The target is a transcription regulator AsnC/Lrp ligand binding domain-containing protein from Mesorhizobium.

Target sequence, possibly one domain of the protein: MIQAGKTGLDDFMSISDERPIGCPQTVIVEVTAKSGKLDLLDGMKRRFLNCPQVQQCYHVTGEADFILLINTRDMGEYTSLTRQLFFKEGNVKSFRTCVIMEEVKSVGPIPL

Starting nanobody, numbered sequentially along the chain: EVQLVESGGGLVQAGGSLRLSCVASGIDVEYNVLAWYRQPPGNERDWVATILGSITYYADSVKGRFTVSRDNAKNTLYLQMNSLEPEDTATYYCWDVNSQIWGQGTLVTVSS

Backbone model:
């Protein structure tokens, strides 16, 4: 499916003061759940899975429960999106936003 | 406890300037992701600007006219608004992304 209206040429070419229009804003988000109950964690997973801006979602060990890689058109979309993804009644205790400043290494060759 | 208190709103003629302040407690404006939103009469809250560390982001509609800054010693976030237009009339809110806490808002009215 092609969504020309979402990524229209006018949006990409209108203003480019600090960053090129149309470059995705990419952030890493650490999410901590309120409860570890499986039904509640499954609800969170479904919500993240169904969000197109969530490019990657990992259920992890450690202090955080999920690590998300989120792409948006700009920081405004991201900050508004946090209201939909990380609202209080959605089993989210806290989350931490890490803006990617530089991709030092992304996807390398698999070592043999 | 996180609290955000906005001030500096008022009535101003088109072409004029205002500076809004958001005094924070319970967080450190230097390290948190903070945003300005605005709600025009009868409409939804719209993103205006976000600051994260030393990086600032702006909505296309305010780029070049609005500037976000902060004073770490006063734990205060500022929004300098220049070249104001009647379309900028709104209640302006400070919002902490991490805690999802809003301030009470400050009304800005721009007359023609």
């Amino acid at each position: 499916m092609i969504q020309a209206g979402k990524t229209g040429l006018d949006d990409f070419m209108s203003i480019s003061d600090e960053r090129p229009i149309g470059c995705p804003q990419t952030v890493i988000v650490e999410v901590t759940a309120k409860s570890g109950k499986l039904d509640l964690l499954d609800g969170m997973k479904r919500r993240f899975l169904n969000c197109p801006q969530v490019q990657q979602c990992y259920h992890v060990t450690g202090e955080a429960d999920f690590i998300l890689l989120i792409n948006t058109r700009d920081m405004g979309e991201y900050t508004s999106l946090t209201r939909q993804l990380f609202f209080k009644e959605g089993n989210v205790k806290s989350f931490r936003t890490c803006v990617i400043m530089e991709e030092v290494k992304s996807v390398g060759p698999i070592p043999l | 406890e996180v609290q955000l208190v906005e001030s500096g709103g008022g009535l101003v003629q088109a072409g004029g300037s205002l500076r809004l302040s958001c005094v924070a407690s319970g967080i450190d404006v230097e390290y948190n992701v903070l945003a300005w939103y605005r709600q025009p009469p009868g409409n939804e809250r719209d993103w205006v600007a976000t600051i994260l560390g030393s990086i600032t982001y702006y909505a296309d509609s305010v780029k070049g006219r609005f500037t976000v800054s902060r004073d770490n010693a006063k734990n205060t976030l500022y929004l300098q608004m220049n070249s104001l237009e009647p379309e900028d009339t709104a209640t302006y809110y400070c919002w902490d992304v991490n805690s999802q806490i809003w301030g009470q808002g400050t009304l800005v009215t721009v007359s023609s």

All structures here are computed rather than measured, and the effect of each mutation is likewise inferred from a model's assessment of the interface.

Step 1 is V33I/L52M/T56S/Y57H, and the binder's predicted hold on the target loosens sharply. In the starting design, binder Leu52 rests on target Thr97 and Val99, and binder Tyr57 on target Met75, both from CDR2. Binder Val33 only grazes target Thr97, and binder Thr56 has no lasting partner. The model cannot place the variant reliably, so no single mutation can be blamed. The starting design remains the baseline.

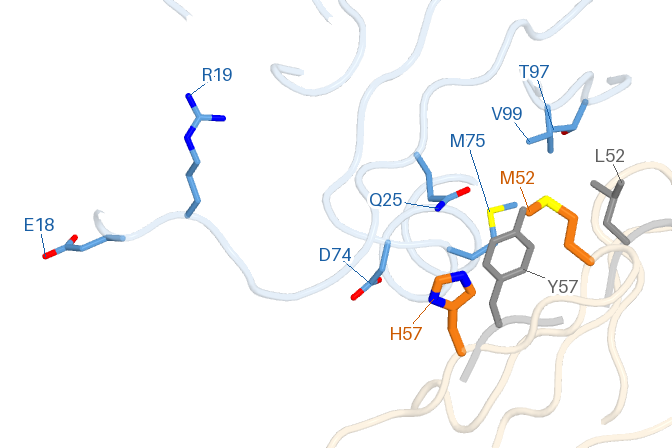
Y57H and L52M near target Met75, Thr97 and Val99, with old side chains in gray, new ones in orange and target residues in blue. Here and below, any dashes link polar atoms that lie close in one sampled model; some don't hold up in repeat predictions, and the text doesn't count them.

For Y57F, step 2, the model expects binding to rise. The binder's ring keeps its contact with target Met75 and adds target Val99, although binder Trp95 loses target Thr79. Phenylalanine is tyrosine without the hydroxyl, and a wholly nonpolar ring plausibly suits these two hydrophobic neighbors. Y57F enters the baseline.

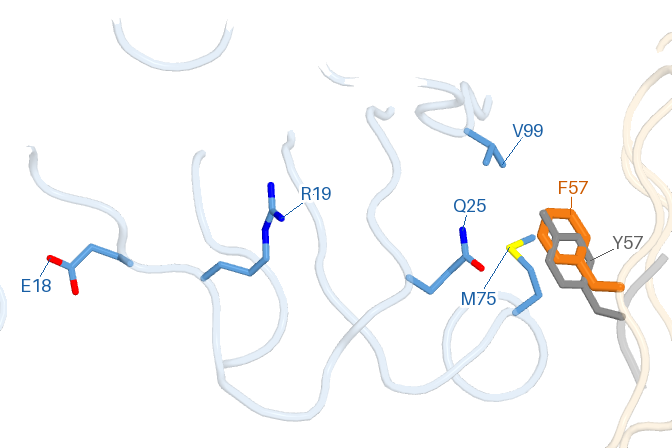
Y57F with target Gln25, Met75 and Val99.

Step 3, T50L/N98Y, is expected to improve binding. In CDR3, binder Asn98 only brushes target Phe95, whereas Tyr98 lies along the target strand from Phe95 through Arg96 to Thr97 and hydrogen-bonds to the Thr97 backbone. In CDR2, binder Leu50 keeps target Met75 but gives up the threonine's contact with target Thr79. Smaller gains and losses occur elsewhere. The tyrosine's broad coverage is the likelier source of the improvement, though the pair is tested together. Both are carried forward.

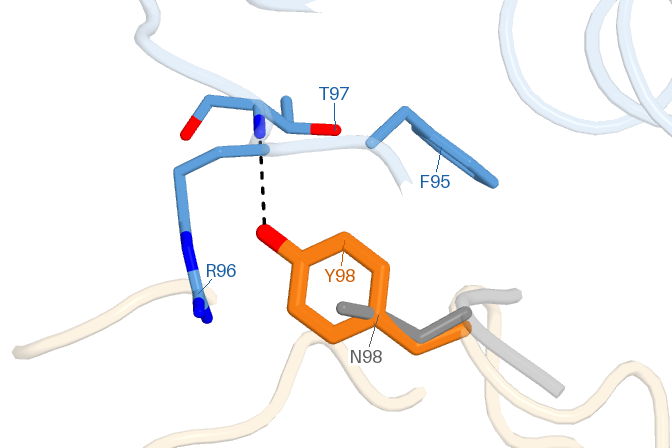
N98Y with target Phe95, Arg96 and Thr97.

By the model's reckoning, the L50I variant of step 4 is a far weaker binder than the baseline. Binder Leu50 sits against target Met75, and with isoleucine there the model finds no dependable arrangement of the complex. The two side chains differ only in where they branch, so the fit may be sensitive to shape among these particular neighbors, but the contacts do not explain so large a drop. Leu50 stays.

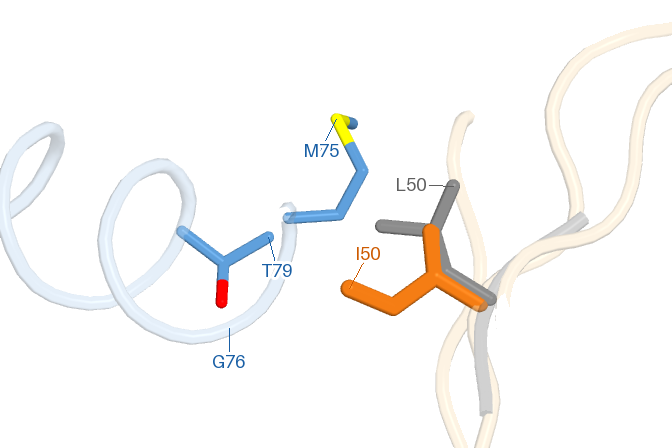
L50I with target Met75, Gly76 and Thr79.

What I55L/F57L does in step 5, basically, is cut predicted binding severely. In the baseline, binder Ile55 leans on target Met101 and binder Phe57 spans target Met75 and Val99. The variant's placement is too uncertain to read contacts from. Both replacements are hydrophobic, which suggests that this patch needs size and shape as well as nonpolar character. Neither is kept.

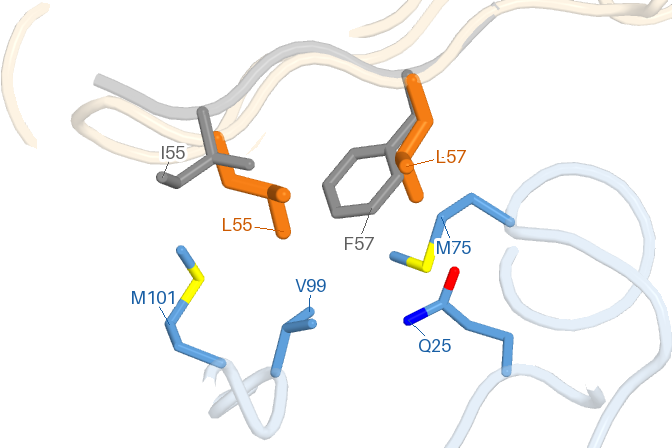
F57L and I55L, with the variant laid onto the earlier design's pose, near target Met75, Val99 and Met101.

With D28N/L52I, step 6, the modelled grip on the target tightens. Binder Leu52 touches only target Thr97 in the baseline, while Ile52 reaches both Thr97 and Val99, perhaps because its branching fits that surface better. Binder position 28, in CDR1, makes no consistent contact before or after, but losing its negative charge could matter indirectly. Both mutations join the baseline.

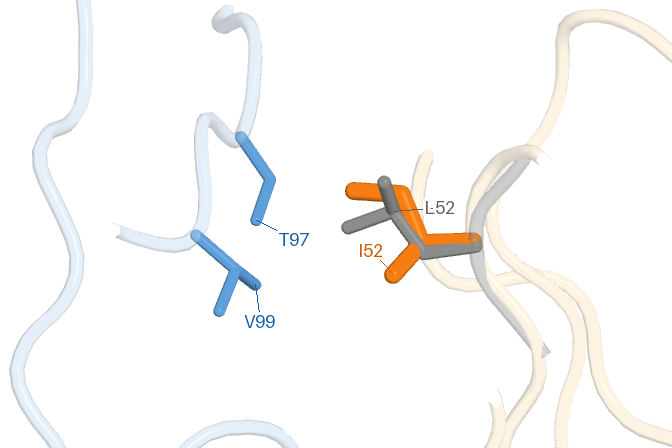
L52I with target Thr97 and Val99.

For Y98Q/Q100L, step 7, the model expects binding to fall steeply. The pair replaces two well-connected CDR3 residues. Binder Tyr98 covers the target strand, and binder Gln100 hydrogen-bonds to target Thr82 while lying against Arg83 and Phe87 of the same helix. No trustworthy complex emerges for the variant. Losing the ring, the polar group at 100, or both could be responsible, and the baseline stands.

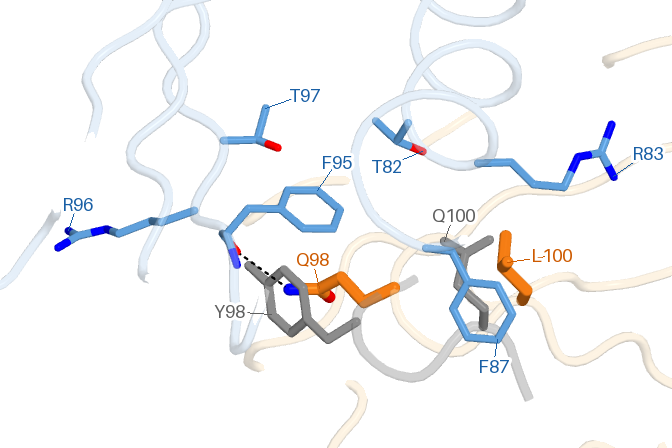
Y98Q and Q100L with target Thr82, Arg83, Phe87 and the Phe95 to Thr97 strand.

Step 8, V33Y/I55Y/W95E/Y98V, is expected to weaken binding greatly. The binder shifts on the target. Its Val98 only skims target Phe87 and Phe95, while its new Tyr33 takes over contact with target Phe95 and Thr97, including the backbone hydrogen bond. Binder Tyr55 still meets target Met101. Binder Glu95 trades the tryptophan's contact with target Thr79 for a salt bridge to target Arg83. Attractive new contacts evidently need not make up for a disturbed overall fit. All four mutations are dropped.

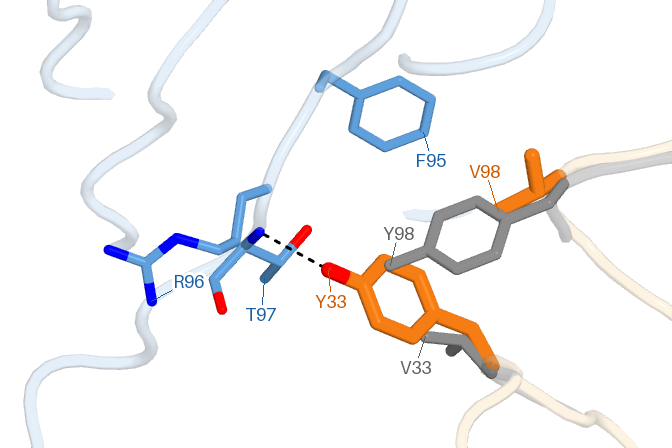
Y98V and V33Y, with the old binder laid onto the new pose, near target Phe95, Arg96 and Thr97.

In step 9, the model rates the N32Q/V33L/L50I/G53D variant a stronger binder than the baseline. Binder Leu33 in CDR1 reaches target Thr79, where valine only grazed Thr97, and binder Ile50 touches both target Met75 and Thr79. Binder positions 32 and 53 stay out of regular contact. Elsewhere, binder Val97 gains target Thr79 and Thr82, and framework Tyr37 recovers a hydrogen bond to target Ser80, while a few other contacts lapse.

L50I alone was very costly in step 4, so its effect appears to depend on the surrounding sequence. Leu33 may help seat it against the helix, though nothing isolates that. All four mutations are adopted.

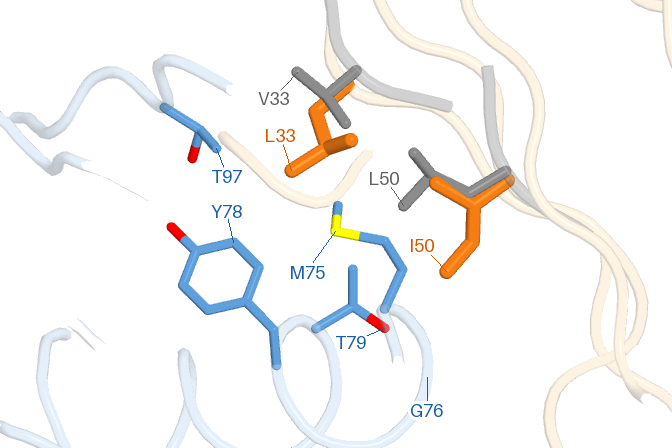
L50I and V33L with target Met75, Tyr78, Thr79 and Thr97.

In step 10, V97I reduces predicted binding. Binder Val97 in CDR3 sits on target Thr79 and Thr82, and isoleucine keeps both while adding target Tyr78 and Phe95. However, binder Leu33 moves from target Thr79 to Thr97, binder Tyr37 loses its bond to target Ser80, and binder Tyr98 loses target Arg96. The extra carbon may nudge its neighbors out of place, so a residue can touch more while the whole interface fares worse. Val97 is retained.

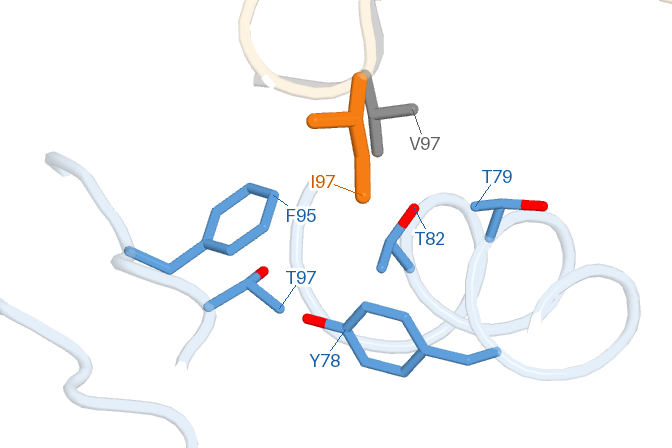
V97I with target Tyr78, Thr79, Thr82, Phe95 and Thr97.

With Q100K, step 11, the binder's computed hold slackens greatly. Binder Lys100 keeps target Phe87 but loses the glutamine's hydrogen bond to target Thr82 and its contact with target Arg83. A positive charge beside that arginine is probably repelled, and added contacts from binder Trp95 and Val97 do not compensate. The baseline is unchanged.

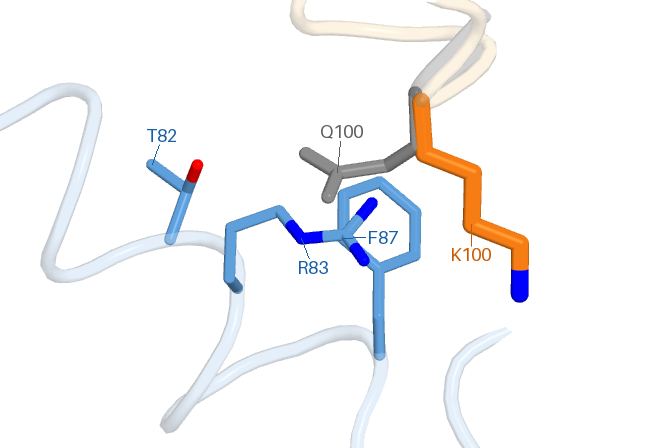
Q100K with target Thr82, Arg83 and Phe87.

For F57Y/Y98H, step 12, the model expects binding to hold about level. Binder Tyr57 keeps target Met75 but loses Val99, reversing step 2. Binder His98 covers the target strand much as tyrosine does, preserves the hydrogen bond to the Thr97 backbone and adds another to that residue. Histidine thus seems a workable ring here, although a gain at one position could be masking a loss at the other. The baseline keeps Phe57 and Tyr98.

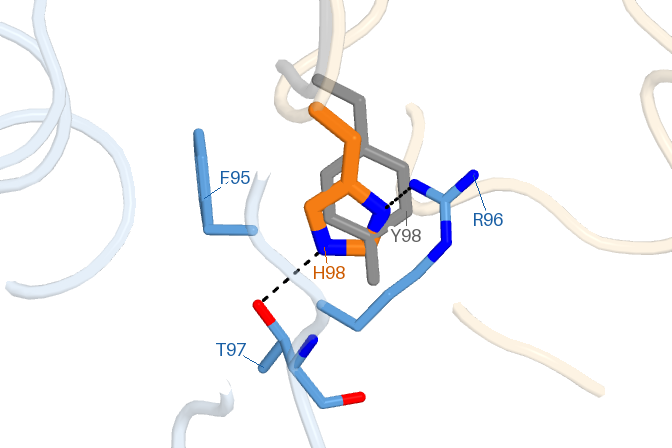
Y98H with target Phe95, Arg96 and Thr97.

Step 13, L33N/I52G, is expected to weaken binding drastically. Binder Leu33 and Ile52 supply nonpolar contact with target Thr79 and Thr97, respectively. Asparagine makes the first position polar and glycine removes the second side chain altogether, probably leaving a gap between the proteins. The model cannot settle on how this variant docks, and the pair is discarded.

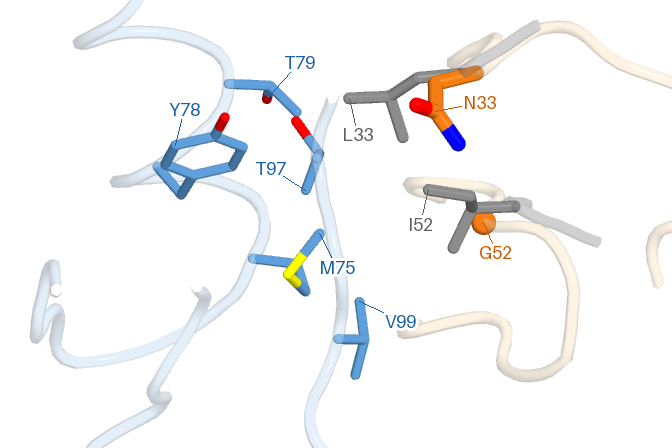
L33N and I52G, with the variant laid onto the earlier design's pose, near target Thr79, Thr97 and Val99.

By the model's estimate, the Q100D variant of step 14 binds more strongly than the baseline. Binder Asp100 gives up the hydrogen bond to target Thr82, stays against target Arg83 and Phe87, and forms a salt bridge with Arg83. Binder Trp95 also gains that arginine, while binder Leu33 loses target Thr79. Compare step 11: lysine and aspartate both forfeit the Thr82 bond, yet their outcomes are opposite, which points to charge as the deciding factor. Q100D is carried forward.

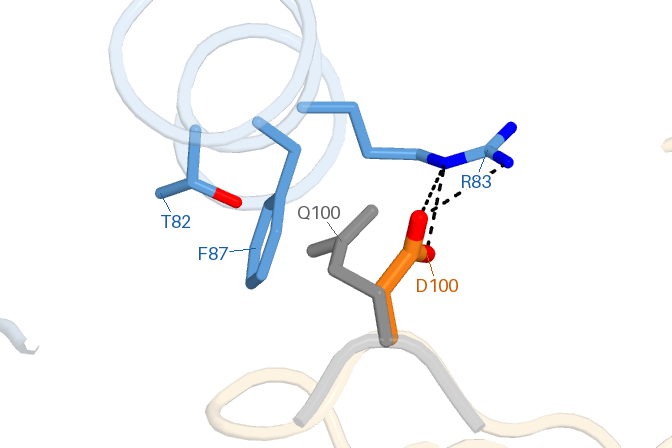
Q100D with target Thr82, Arg83 and Phe87.

The net effect of I50M/I55D, step 15, is to lower predicted binding. Binder Met50 keeps target Met75 but loses the isoleucine's contact with target Thr79. Binder Asp55 still touches target Met101, but now presents a charge to a nonpolar side chain. Either change could account for the decline, which comes despite a few new contacts elsewhere. Both isoleucines stay.

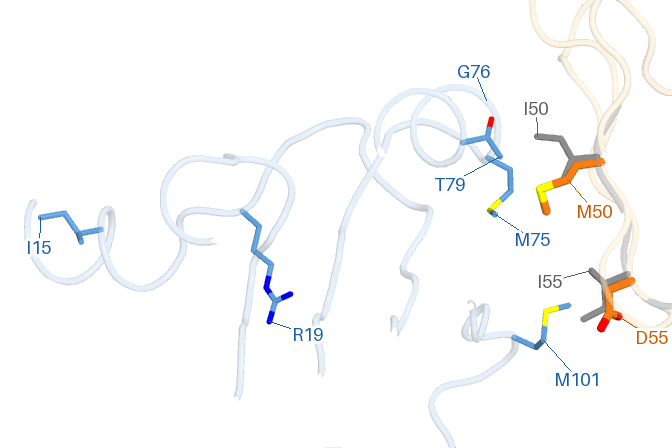
I50M and I55D with target Met75, Thr79 and Met101.

With S99F, step 16, the modelled hold on the target is essentially unchanged. Binder Ser99 in CDR3 makes only glancing contact with target Phe87, and the much larger phenylalanine does no more. The side chain probably points mostly away from the interface. Ser99 remains.

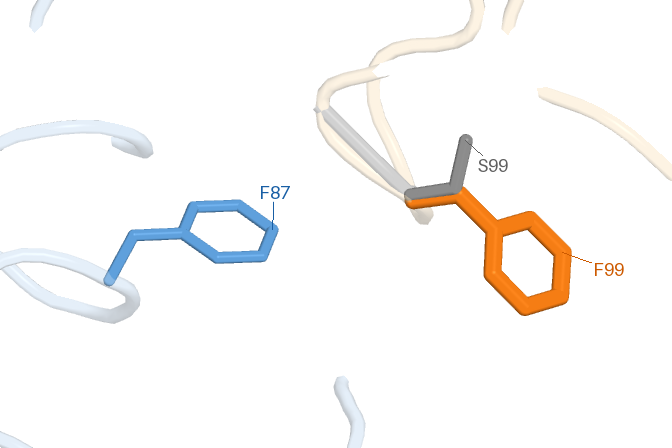
S99F with target Phe87.

For I50A/F57Y/V97I/D100P, step 17, the model expects binding to drop a long way. Binder Ala50 hardly reaches target Met75 and loses Thr79, and binder Tyr57 exchanges target Val99 for Gln25. Binder Ile97 gains target Tyr78 and Phe95 but leaves Thr79. Binder Pro100 keeps target Phe87, with a backbone hydrogen bond to target Arg83 in place of the salt bridge. Thinner packing and the lost charge pair are both plausible causes, and the individual costs cannot be separated. None is kept.

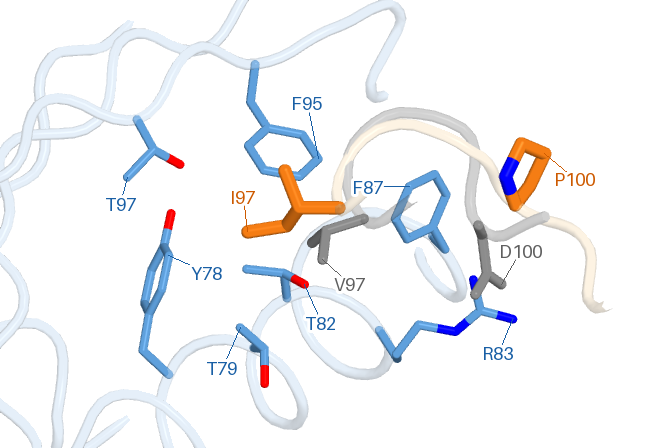
V97I and D100P with target Tyr78, Thr79, Thr82, Arg83, Phe87 and Phe95.

Step 18, S99G, is expected to leave binding roughly as it is. Binder Gly99 grazes target Phe87 just as serine does. Since neither enlarging nor removing this side chain matters much, it seems to contribute little. The baseline keeps Ser99.

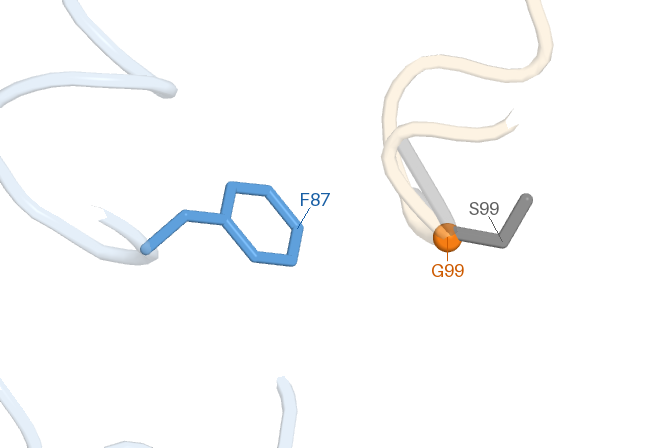
S99G with target Phe87.

The best design overall is the baseline from step 14, which carries D28N/N32Q/V33L/T50I/L52I/G53D/Y57F/N98Y/Q100D. It is predicted to bind far better than the starting nanobody, and the model is confident of its interface.

Its sequence is: EVQLVESGGGLVQAGGSLRLSCVASGINVEYQLLAWYRQPPGNERDWVAIIIDSITFYADSVKGRFTVSRDNAKNTLYLQMNSLEPEDTATYYCWDVYSDIWGQGTLVTVSS

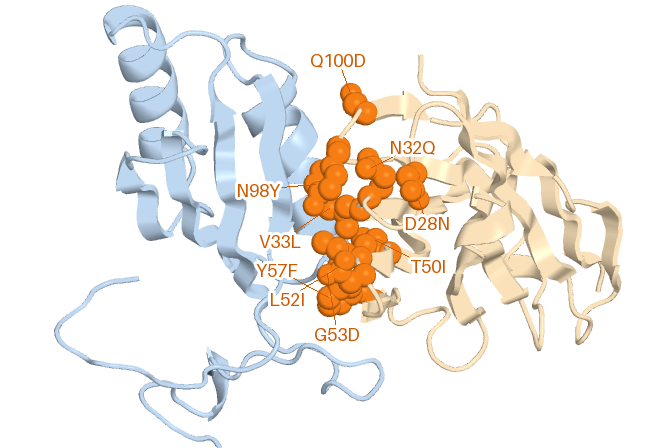
The whole final complex, with the target in pale blue, the binder in pale orange and the side chains that differ from the start as orange spheres.

The predictions favor a binder that covers both the target's helix from Met75 to Phe87 and the strand and loop from Phe95 to Met101. Target Met75, Thr79, Thr97, Val99 and Met101 are best met by nonpolar side chains: leucine at binder position 33, isoleucines at 50, 52 and 55, and phenylalanine at 57. Compact binder Val97 suits target Thr79 and Thr82. Binder Tyr37, Trp47 and Trp95 complete the contact along the helix, though none is varied on its own.

Two positions call for more specific chemistry. At binder 98, the predictions favor a ring that can lie along the target strand and hydrogen-bond to the Thr97 backbone, meaning tyrosine or possibly histidine. At binder 100, they favor aspartate, paired with target Arg83. Binder position 99 appears tolerant.

The clearest things to avoid are a positive charge at binder 100 and extra bulk at 97. Variants that remove the ring at 57 or 98, strip down the side chain at 50 or 52, or put a charge at 55 also fare worse, though always alongside other mutations. Even a swap between leucine and isoleucine needs checking in context, since its predicted effect at position 50 depends on the rest of the sequence.